User: The target is PilT protein domain protein, from the Patescibacteria group.

Target sequence: MNRAIVDTNALVGFLVRGESALDYGLQKYDQLVVPTQVIFEAVYILGKEYGVDRGELVDLIVKVLRQDRIESERVIVLNTLLKYRDNRNLSLVDCYLWGLAQEMKCDILTADKKLAKHLLK

Starting binder: MSRRERRRRRRRLVREGKRNVRRLMRRARREVRRGKDNPRRREDLERQLEIIIFLFRILKKLLKKEEEEE

This is the structural model for those sequences.
């Protein structure tokens, strides 16, 4: 199995400029690995710099990750994004911590009372 | 980043998105026409086009709302 890792520029360049790196990657490799950090950087850029709503960001990222030849930490990422969509007062990082805690079945050590309150449910 | 700056970026992205949709459509037609009917390749192109069209529609909607509020 021939694999390559997709960096942020390749993913964002495809999404916002239609650049061909991702397409070229799908022609050359059997699988493309999109790291969780790359997905979150793309979410941040589209939300912060282009004003795309959280719900639409979730839908967009889901379309990217549903491609059979795209490998990702789908469960953690999808749980993070759904929490992010539904909790407008939480940052993406907060939602990721929640997603990890769910997957690992463990507590979150935090000094942030706001985060602790929203995540204990 | 200011509201005006963000709006300018969205307008640019919509223009680029229109060009990108056209480019991907031409590429897909070329591959079908040449008899290079690779189902894997066609599926990849269709998914890429779907994603770009989806984002393009989102950004157009945001621009329309901003114009109506002015």
């Amino acid at each position: 199995m021939n694999r390559a890792i997709v960096d942020t520029n390749a993913l964002v360049g495809f999404l916002v400029r239609g650049e061909s790196a991702l397409d070229y990657g799908l022609q050359k490799y059997d699988q493309l690995v999109v790291p969780t950090q790359v997905i979150f950087e793309a979410v941040y850029i589209l939300g912060k710099e282009y004003g795309v709503d959280r719900g639409e960001l979730v839908d967009l990222i889901v379309k990217v990750l549903r491609q059979d030849r795209i490998e990702s930490e789908r469960v953690i990422v999808l749980n993070t994004l759904l929490k992010y969509r539904d909790n407008r007062n939480l940052s993406l990082v907060d939602c990721y911590l929640w997603g990890l805690a769910q997957e690992m079945k463990c507590d979150i050590l935090t000094a942030d009372k706001k985060l602790a309150k929203h995540l204990l449910k | 980043m200011s509201r005006r700056e963000r709006r300018r970026r969205r307008r640019r992205l919509v223009r680029e998105g229109k060009r990108n949709v056209r480019r991907l459509m031409r590429r897909a037609r070329r591959e079908v026409r040449r008899g290079k009917d690779n189902p894997r390749r066609r599926e990849d192109l269709e998914r890429q086009l779907e994603i770009i069209i989806f984002l393009f529609r989102i950004l157009k909607k945001l621009l329309k709302k901003e114009e109506e509020e002015e």

Reply: Every structure and binding change here is a computational prediction, not a measurement.

User: Give me a call on the binder substitutions R10Q and R23N: keep, cut, or indifferent?

Reply: Indifferent; predicted binding is flat, so the starting design remains the incumbent, the best so far. On the binder's first helix, Q10 retains arginine's hydrogen bond to the backbone of target Y50 but loses the packing against that residue. N23 gives up a hydrogen bond to the target's G18 backbone. Neither lost contact seems essential.

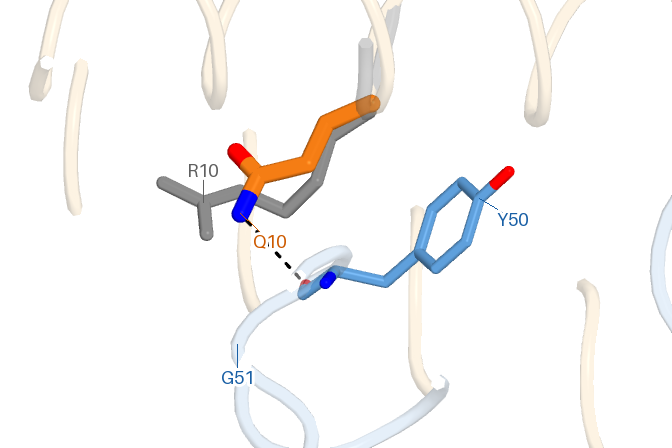
R10Q near target Y50 and G51, with the old side chain gray, the new one orange and target residues blue. Each close-up shows one of several predicted models, with close polar atoms joined by dashes; the discussion ignores those that don't recur across predictions.

User: Predict the consequence of Q48N with K61Y for target engagement.

Reply: Probably weaker engagement. On the binder's second helix, Q48 touches target F14 and hydrogen-bonds to target D23, while K61 forms a salt bridge with target E56. Asparagine is shorter and tyrosine uncharged, so either could be responsible. The variant cannot be placed reliably, leaving its contacts unknown.

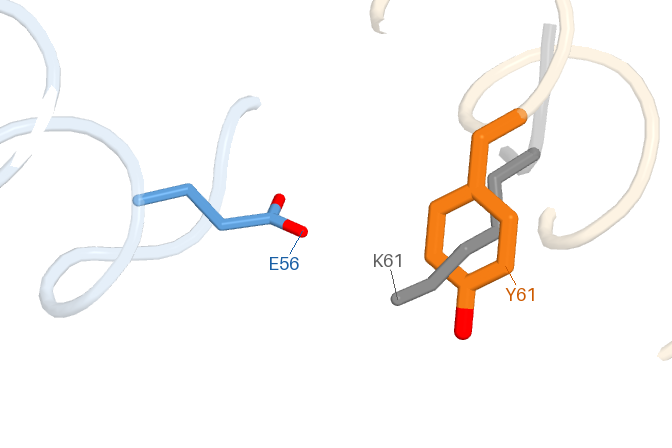
K61Y near target E56, with the variant laid onto the earlier design's pose.

User: Does the variant with I58G and L59F bind more tightly than the incumbent?

Reply: No, less tightly, by prediction, and its position is uncertain. Binder I58 rests against target V52 and E56; glycine removes that side chain and tends to destabilize helices. Binder L59 only grazes target Y50 and V52, and phenylalanine adds bulk there. The two effects cannot be separated.

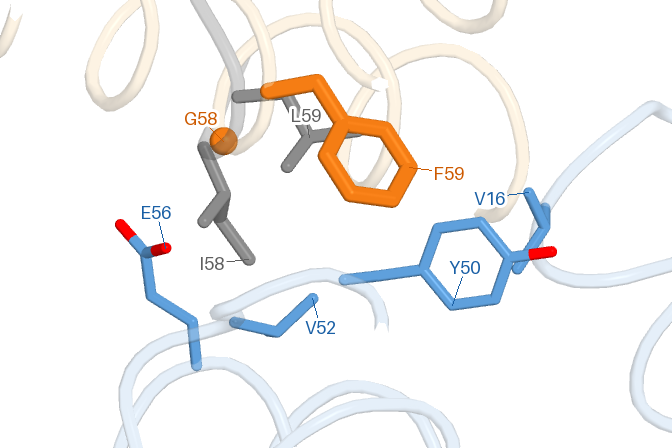
L59F and I58G with target V16, Y50, V52 and E56.

User: Should I expect L13I with R47E to leave binding intact, or change it?

Reply: Expect a change for the worse, with no dependable pose. Binder L13 lies against target V16 and Y50, and binder R47 against target Q67. Isoleucine branches closer to the backbone, while glutamate brings negative charge near the target's acidic D68. Either might hurt.

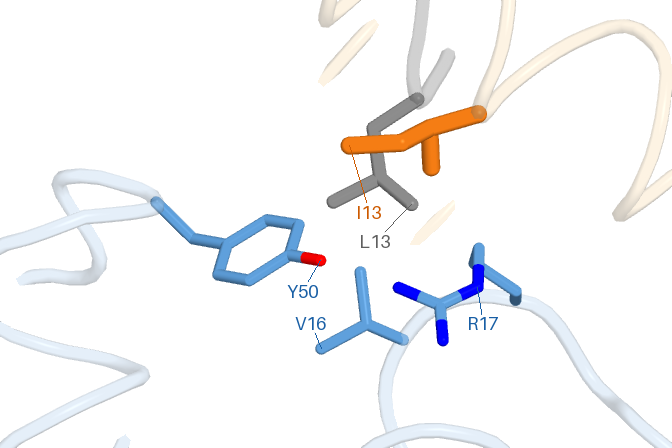
L13I with target V16, R17 and Y50.

User: Does I51V enhance binding?

Reply: No, it is predicted to reduce binding. Binder I51 sits among target F14, K63 and V64. Valine is a methylene group smaller and may fill that space less well in this design, though the modelled placement is too uncertain to tell.

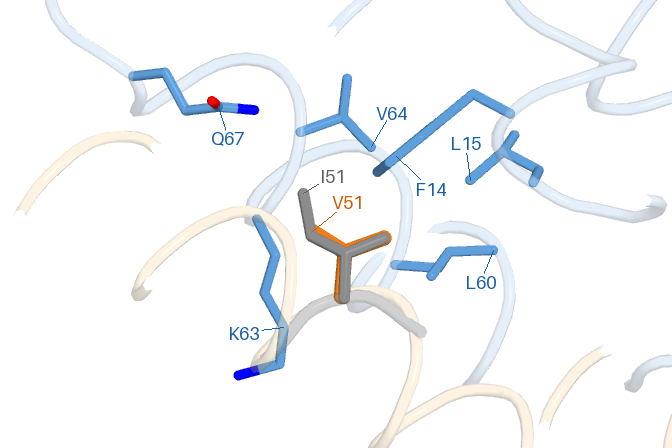
I51V with target F14, L15, L60, K63, V64 and Q67.

User: What is the call on N20S with L55Y?

Reply: Cut; predicted binding worsens. Binder N20 hydrogen-bonds to the backbone of target R17, and binder L55 nestles against target L15 and L60. Serine may not reach, or tyrosine may be too large and polar for the leucine patch. No trustworthy pose emerges to settle it.

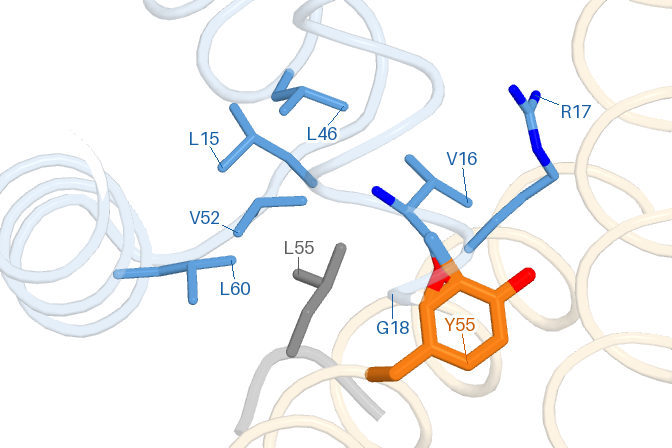
L55Y with target L15, V16, R17, G18, L46, V52 and L60.

User: What do you predict for target engagement with I52R?

Reply: Probably stronger engagement, making this the new incumbent. Binder I52 touches only target F14. Arginine keeps that contact and adds a salt bridge to target D23 and a hydrogen bond to the target's E19 backbone. A long stem with a charged tip plausibly suits an aromatic ring beside an acid.

The pose also shifts. Binder I51 now reaches target Q67, and binder I58 reaches target L60. Binder R9 leaves target E49 and Y50, while binder R10 moves its hydrogen bond from the Y50 backbone to that of E49.

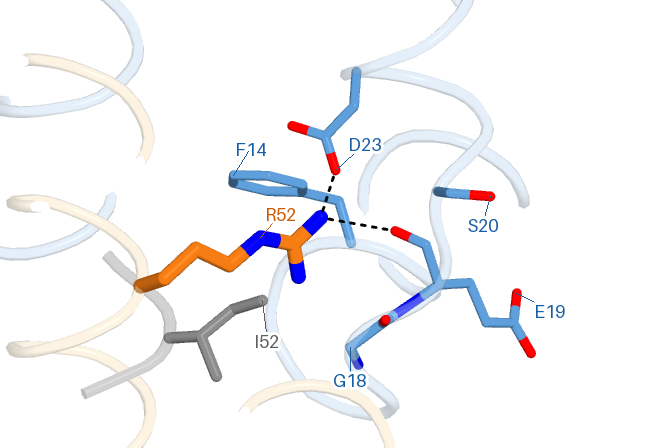
I52R with target F14, G18, E19, S20 and D23.

User: Does adding D44E and I51V give tighter binding than the incumbent's?

Reply: Yes, far tighter in the model, and both are carried forward. Binder residue 44 trades a salt bridge with target R69 for contact with the like-charged target D68. V51 keeps isoleucine's partners, target F14, K63, V64 and Q67. Elsewhere, binder L24 settles against target F14, G18 and D23, while binder R52 loses its backbone hydrogen bond and binder L59 leaves target V16.

The substituted residues' own contacts do not explain the gain, and neither can take sole credit. Since I51V alone fares worse in the starting design, its effect may depend on its surroundings.

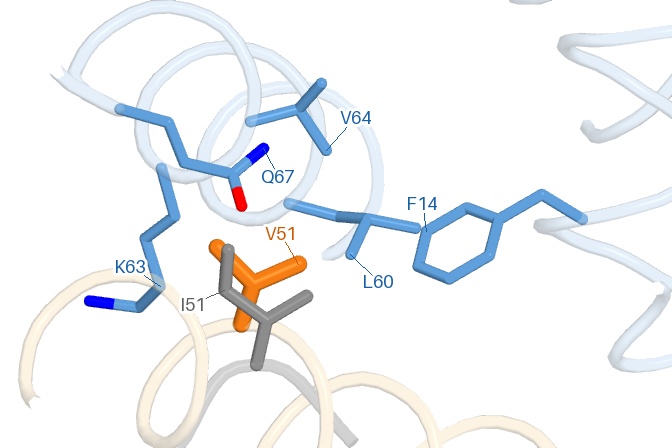
I51V with target F14, L60, K63, V64 and Q67.

User: Should I expect R47Q to leave binding intact, or change it?

Reply: Expect a large change for the worse. In the incumbent, binder R47 forms a salt bridge with D68 in a target loop. Glutamine touches target Q67 and hydrogen-bonds to the D68 backbone but offers no countercharge. Binder E43 now sits near that acid in place of E44, and binder L24 loses target F14 and D23. The positive charge probably secures this end of the helix.

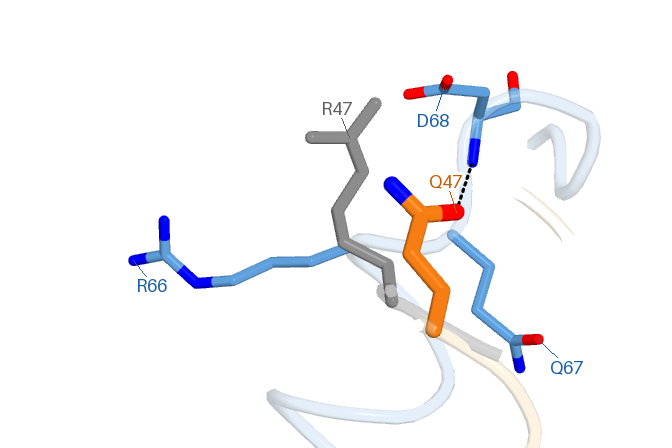
R47Q with target R66, Q67 and D68.

User: Does L13E enhance binding?

Reply: Yes, it enhances predicted binding and joins the incumbent. In the current pose, binder L13 leans on target R17. Glutamate preserves that contact, adds a salt bridge to it and hydrogen-bonds to target Y50, although binder L24 loses touch with target D23. An acid seems the better match for these polar neighbors.

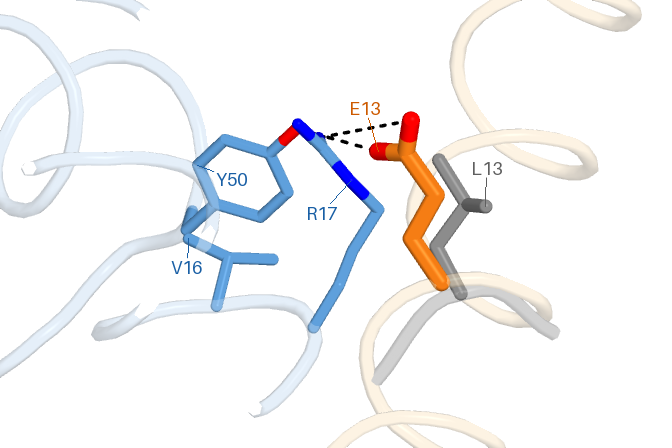
L13E with target V16, R17 and Y50.

User: Keep, cut, or indifferent on V21I?

Reply: Indifferent; computed binding is flat, and valine stays. Binder V21 just brushes target G18, whereas the larger isoleucine rests against both G18 and F14. The extra contact apparently adds little.

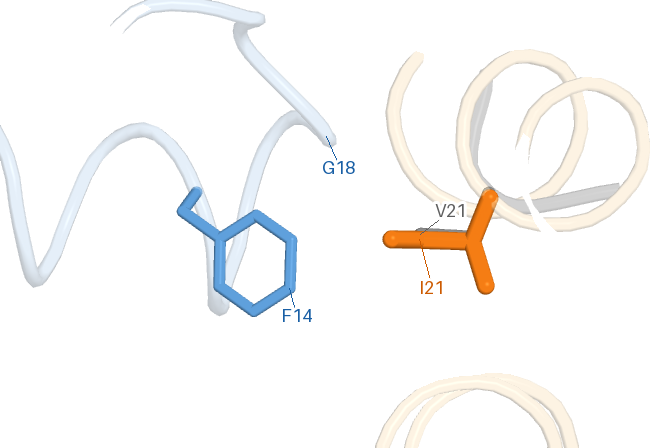
V21I with target F14 and G18.

User: Predict what L59Y does to target engagement.

Reply: Probably weaker engagement. Binder L59 skims target L15 and V16. Tyrosine presses against both and hydrogen-bonds to the target backbone at F14, L15 and V16. However, binder V14 loses target Y50, and binder R52 loses a hydrogen bond it now makes to target Q67. Accommodating the ring may cost more than its new bonds repay.

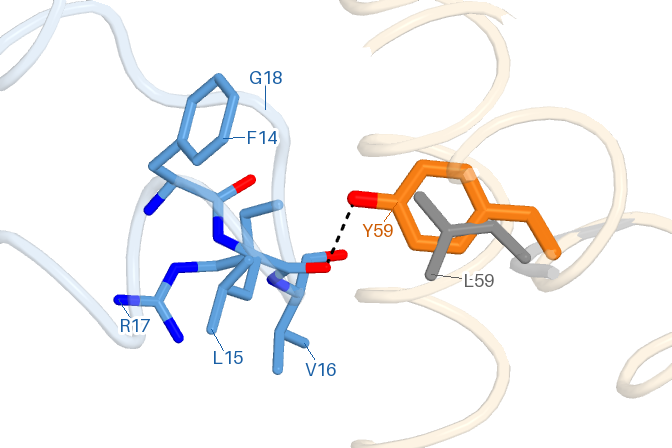
L59Y with target F14, L15, V16, R17 and G18.

User: Does the I58M variant bind more tightly than the incumbent?

Reply: No, about as tightly, by prediction, so isoleucine stays. Both side chains lie against target V52, E56 and L60, suggesting that this patch accepts either hydrophobic shape.

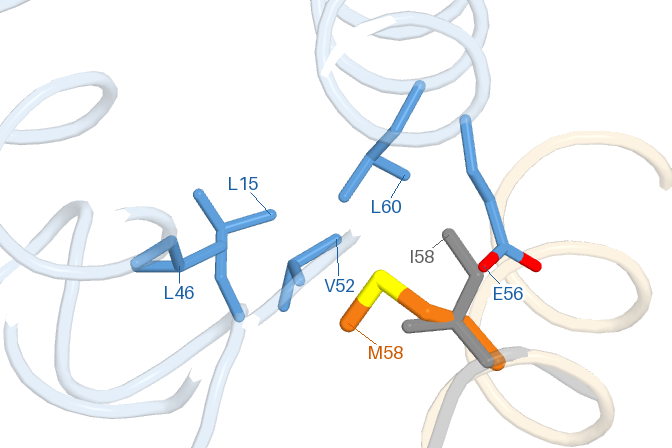
I58M with target L15, L46, V52, E56 and L60.

User: Would E44S leave binding intact, or change it?

Reply: It should leave predicted binding intact, and the incumbent stands. Binder E44 by now has a salt bridge to target R69 but remains against the like-charged D68. Serine gives up the bridge and hydrogen-bonds to D68, while binder R41 no longer sits near target R69. The lost attraction and relieved repulsions may roughly cancel.

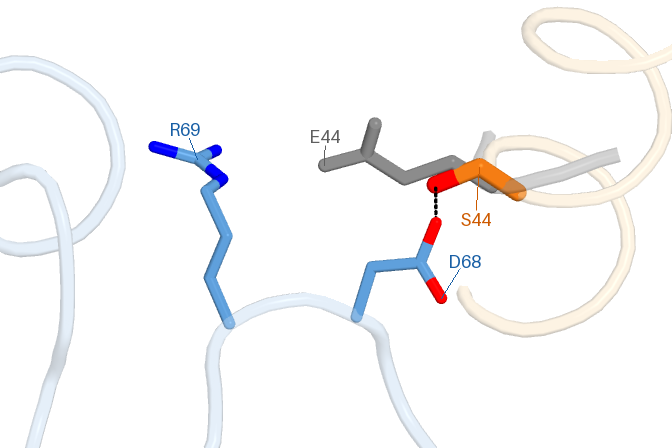
E44S with target D68 and R69.

User: Does F54L with L59Y enhance binding?

Reply: No, it sharply reduces predicted binding. Binder L54 touches the same target residues as phenylalanine, D59, L60 and K63, and Y59 again bonds to the target backbone at F14 through V16. Binder E50 loses its salt bridge to target K63, binder V51 leaves target Q67, and binder E44 no longer rests on target D68. The drop exceeds that of L59Y alone, suggesting that the broad ring at 54 helps seat the helix.

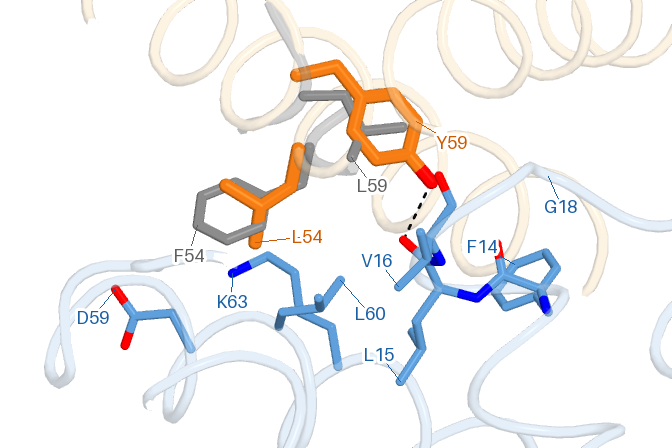
F54L and L59Y with target F14, L15, V16, G18, D59, L60 and K63.

User: Give me a call on L59Y with K65R.

Reply: Cut; modelled binding worsens. Binder K65 hardly reaches target G51, while arginine lies against it and hydrogen-bonds to the target's Y50 and G51 backbone. Y59 extends its backbone bonding to target G18. Yet binder V14 again loses target Y50, and binder R52 its bond to target Q67. The tyrosine's cost seems to persist despite the added bonds.

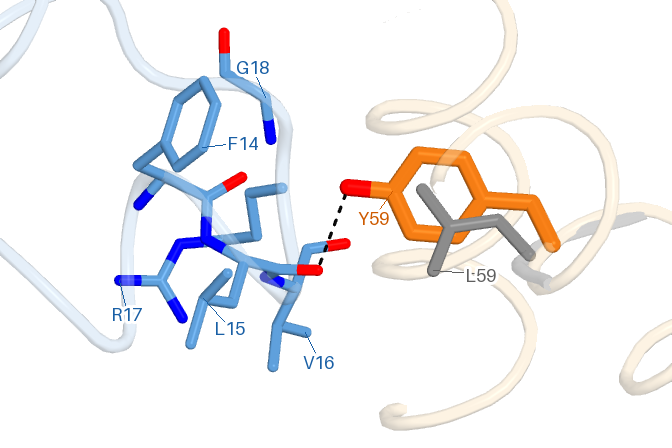
L59Y with target F14, L15, V16, R17 and G18.

User: And the consequence of E16R for target engagement?

Reply: Probably no change, so glutamate stays. Binder E16 makes only glancing contact with target R17. Arginine gains a salt bridge to target E19 but brings its positive charge close to R17, which may offset the benefit.

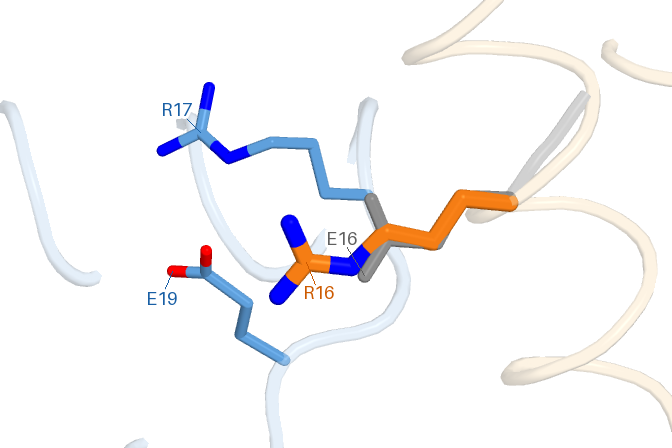
E16R with target R17 and E19.

User: Which design is best overall?

Reply: The one carrying L13E, D44E, I51V and I52R. It has a confidently modelled interface and is predicted to bind far better than the start.

Final binder: MSRRERRRRRRREVREGKRNVRRLMRRARREVRRGKDNPRRREELERQLEVRIFLFRILKKLLKKEEEEE

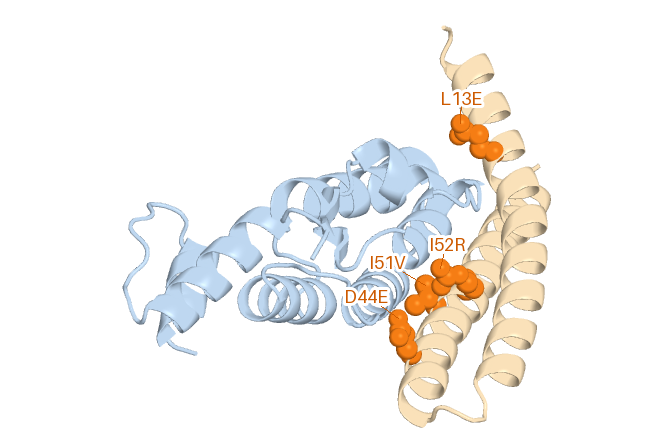
The final complex, with the target pale blue, the binder pale orange and side chains that differ from the start as orange spheres.

User: What does this target want from a binder?

Reply: The predictions favor a hydrophobic face on the second helix, with binder V51, F54, L55 and I58 covering the target surface around F14, L15, V52, L60, K63 and V64. Position 54 appears to prefer its aromatic ring, 58 accepts isoleucine or methionine, and valine at 51 is favored only in the company of E44 and R52.

Around that face, they favor complementary charges: arginine at binder 47 for target D68, arginine at 52 for target F14 and D23, and glutamate at 13 for target R17 and Y50. Binder E50 and K61 also pair with target K63 and E56, though neither is tested alone. Binder positions 16, 21 and 44 tolerate the alternatives tried.

The predictions argue against removing the positive charge at 47, shrinking 54 or putting tyrosine at 59, where extra hydrogen bonds come at the expense of contacts elsewhere.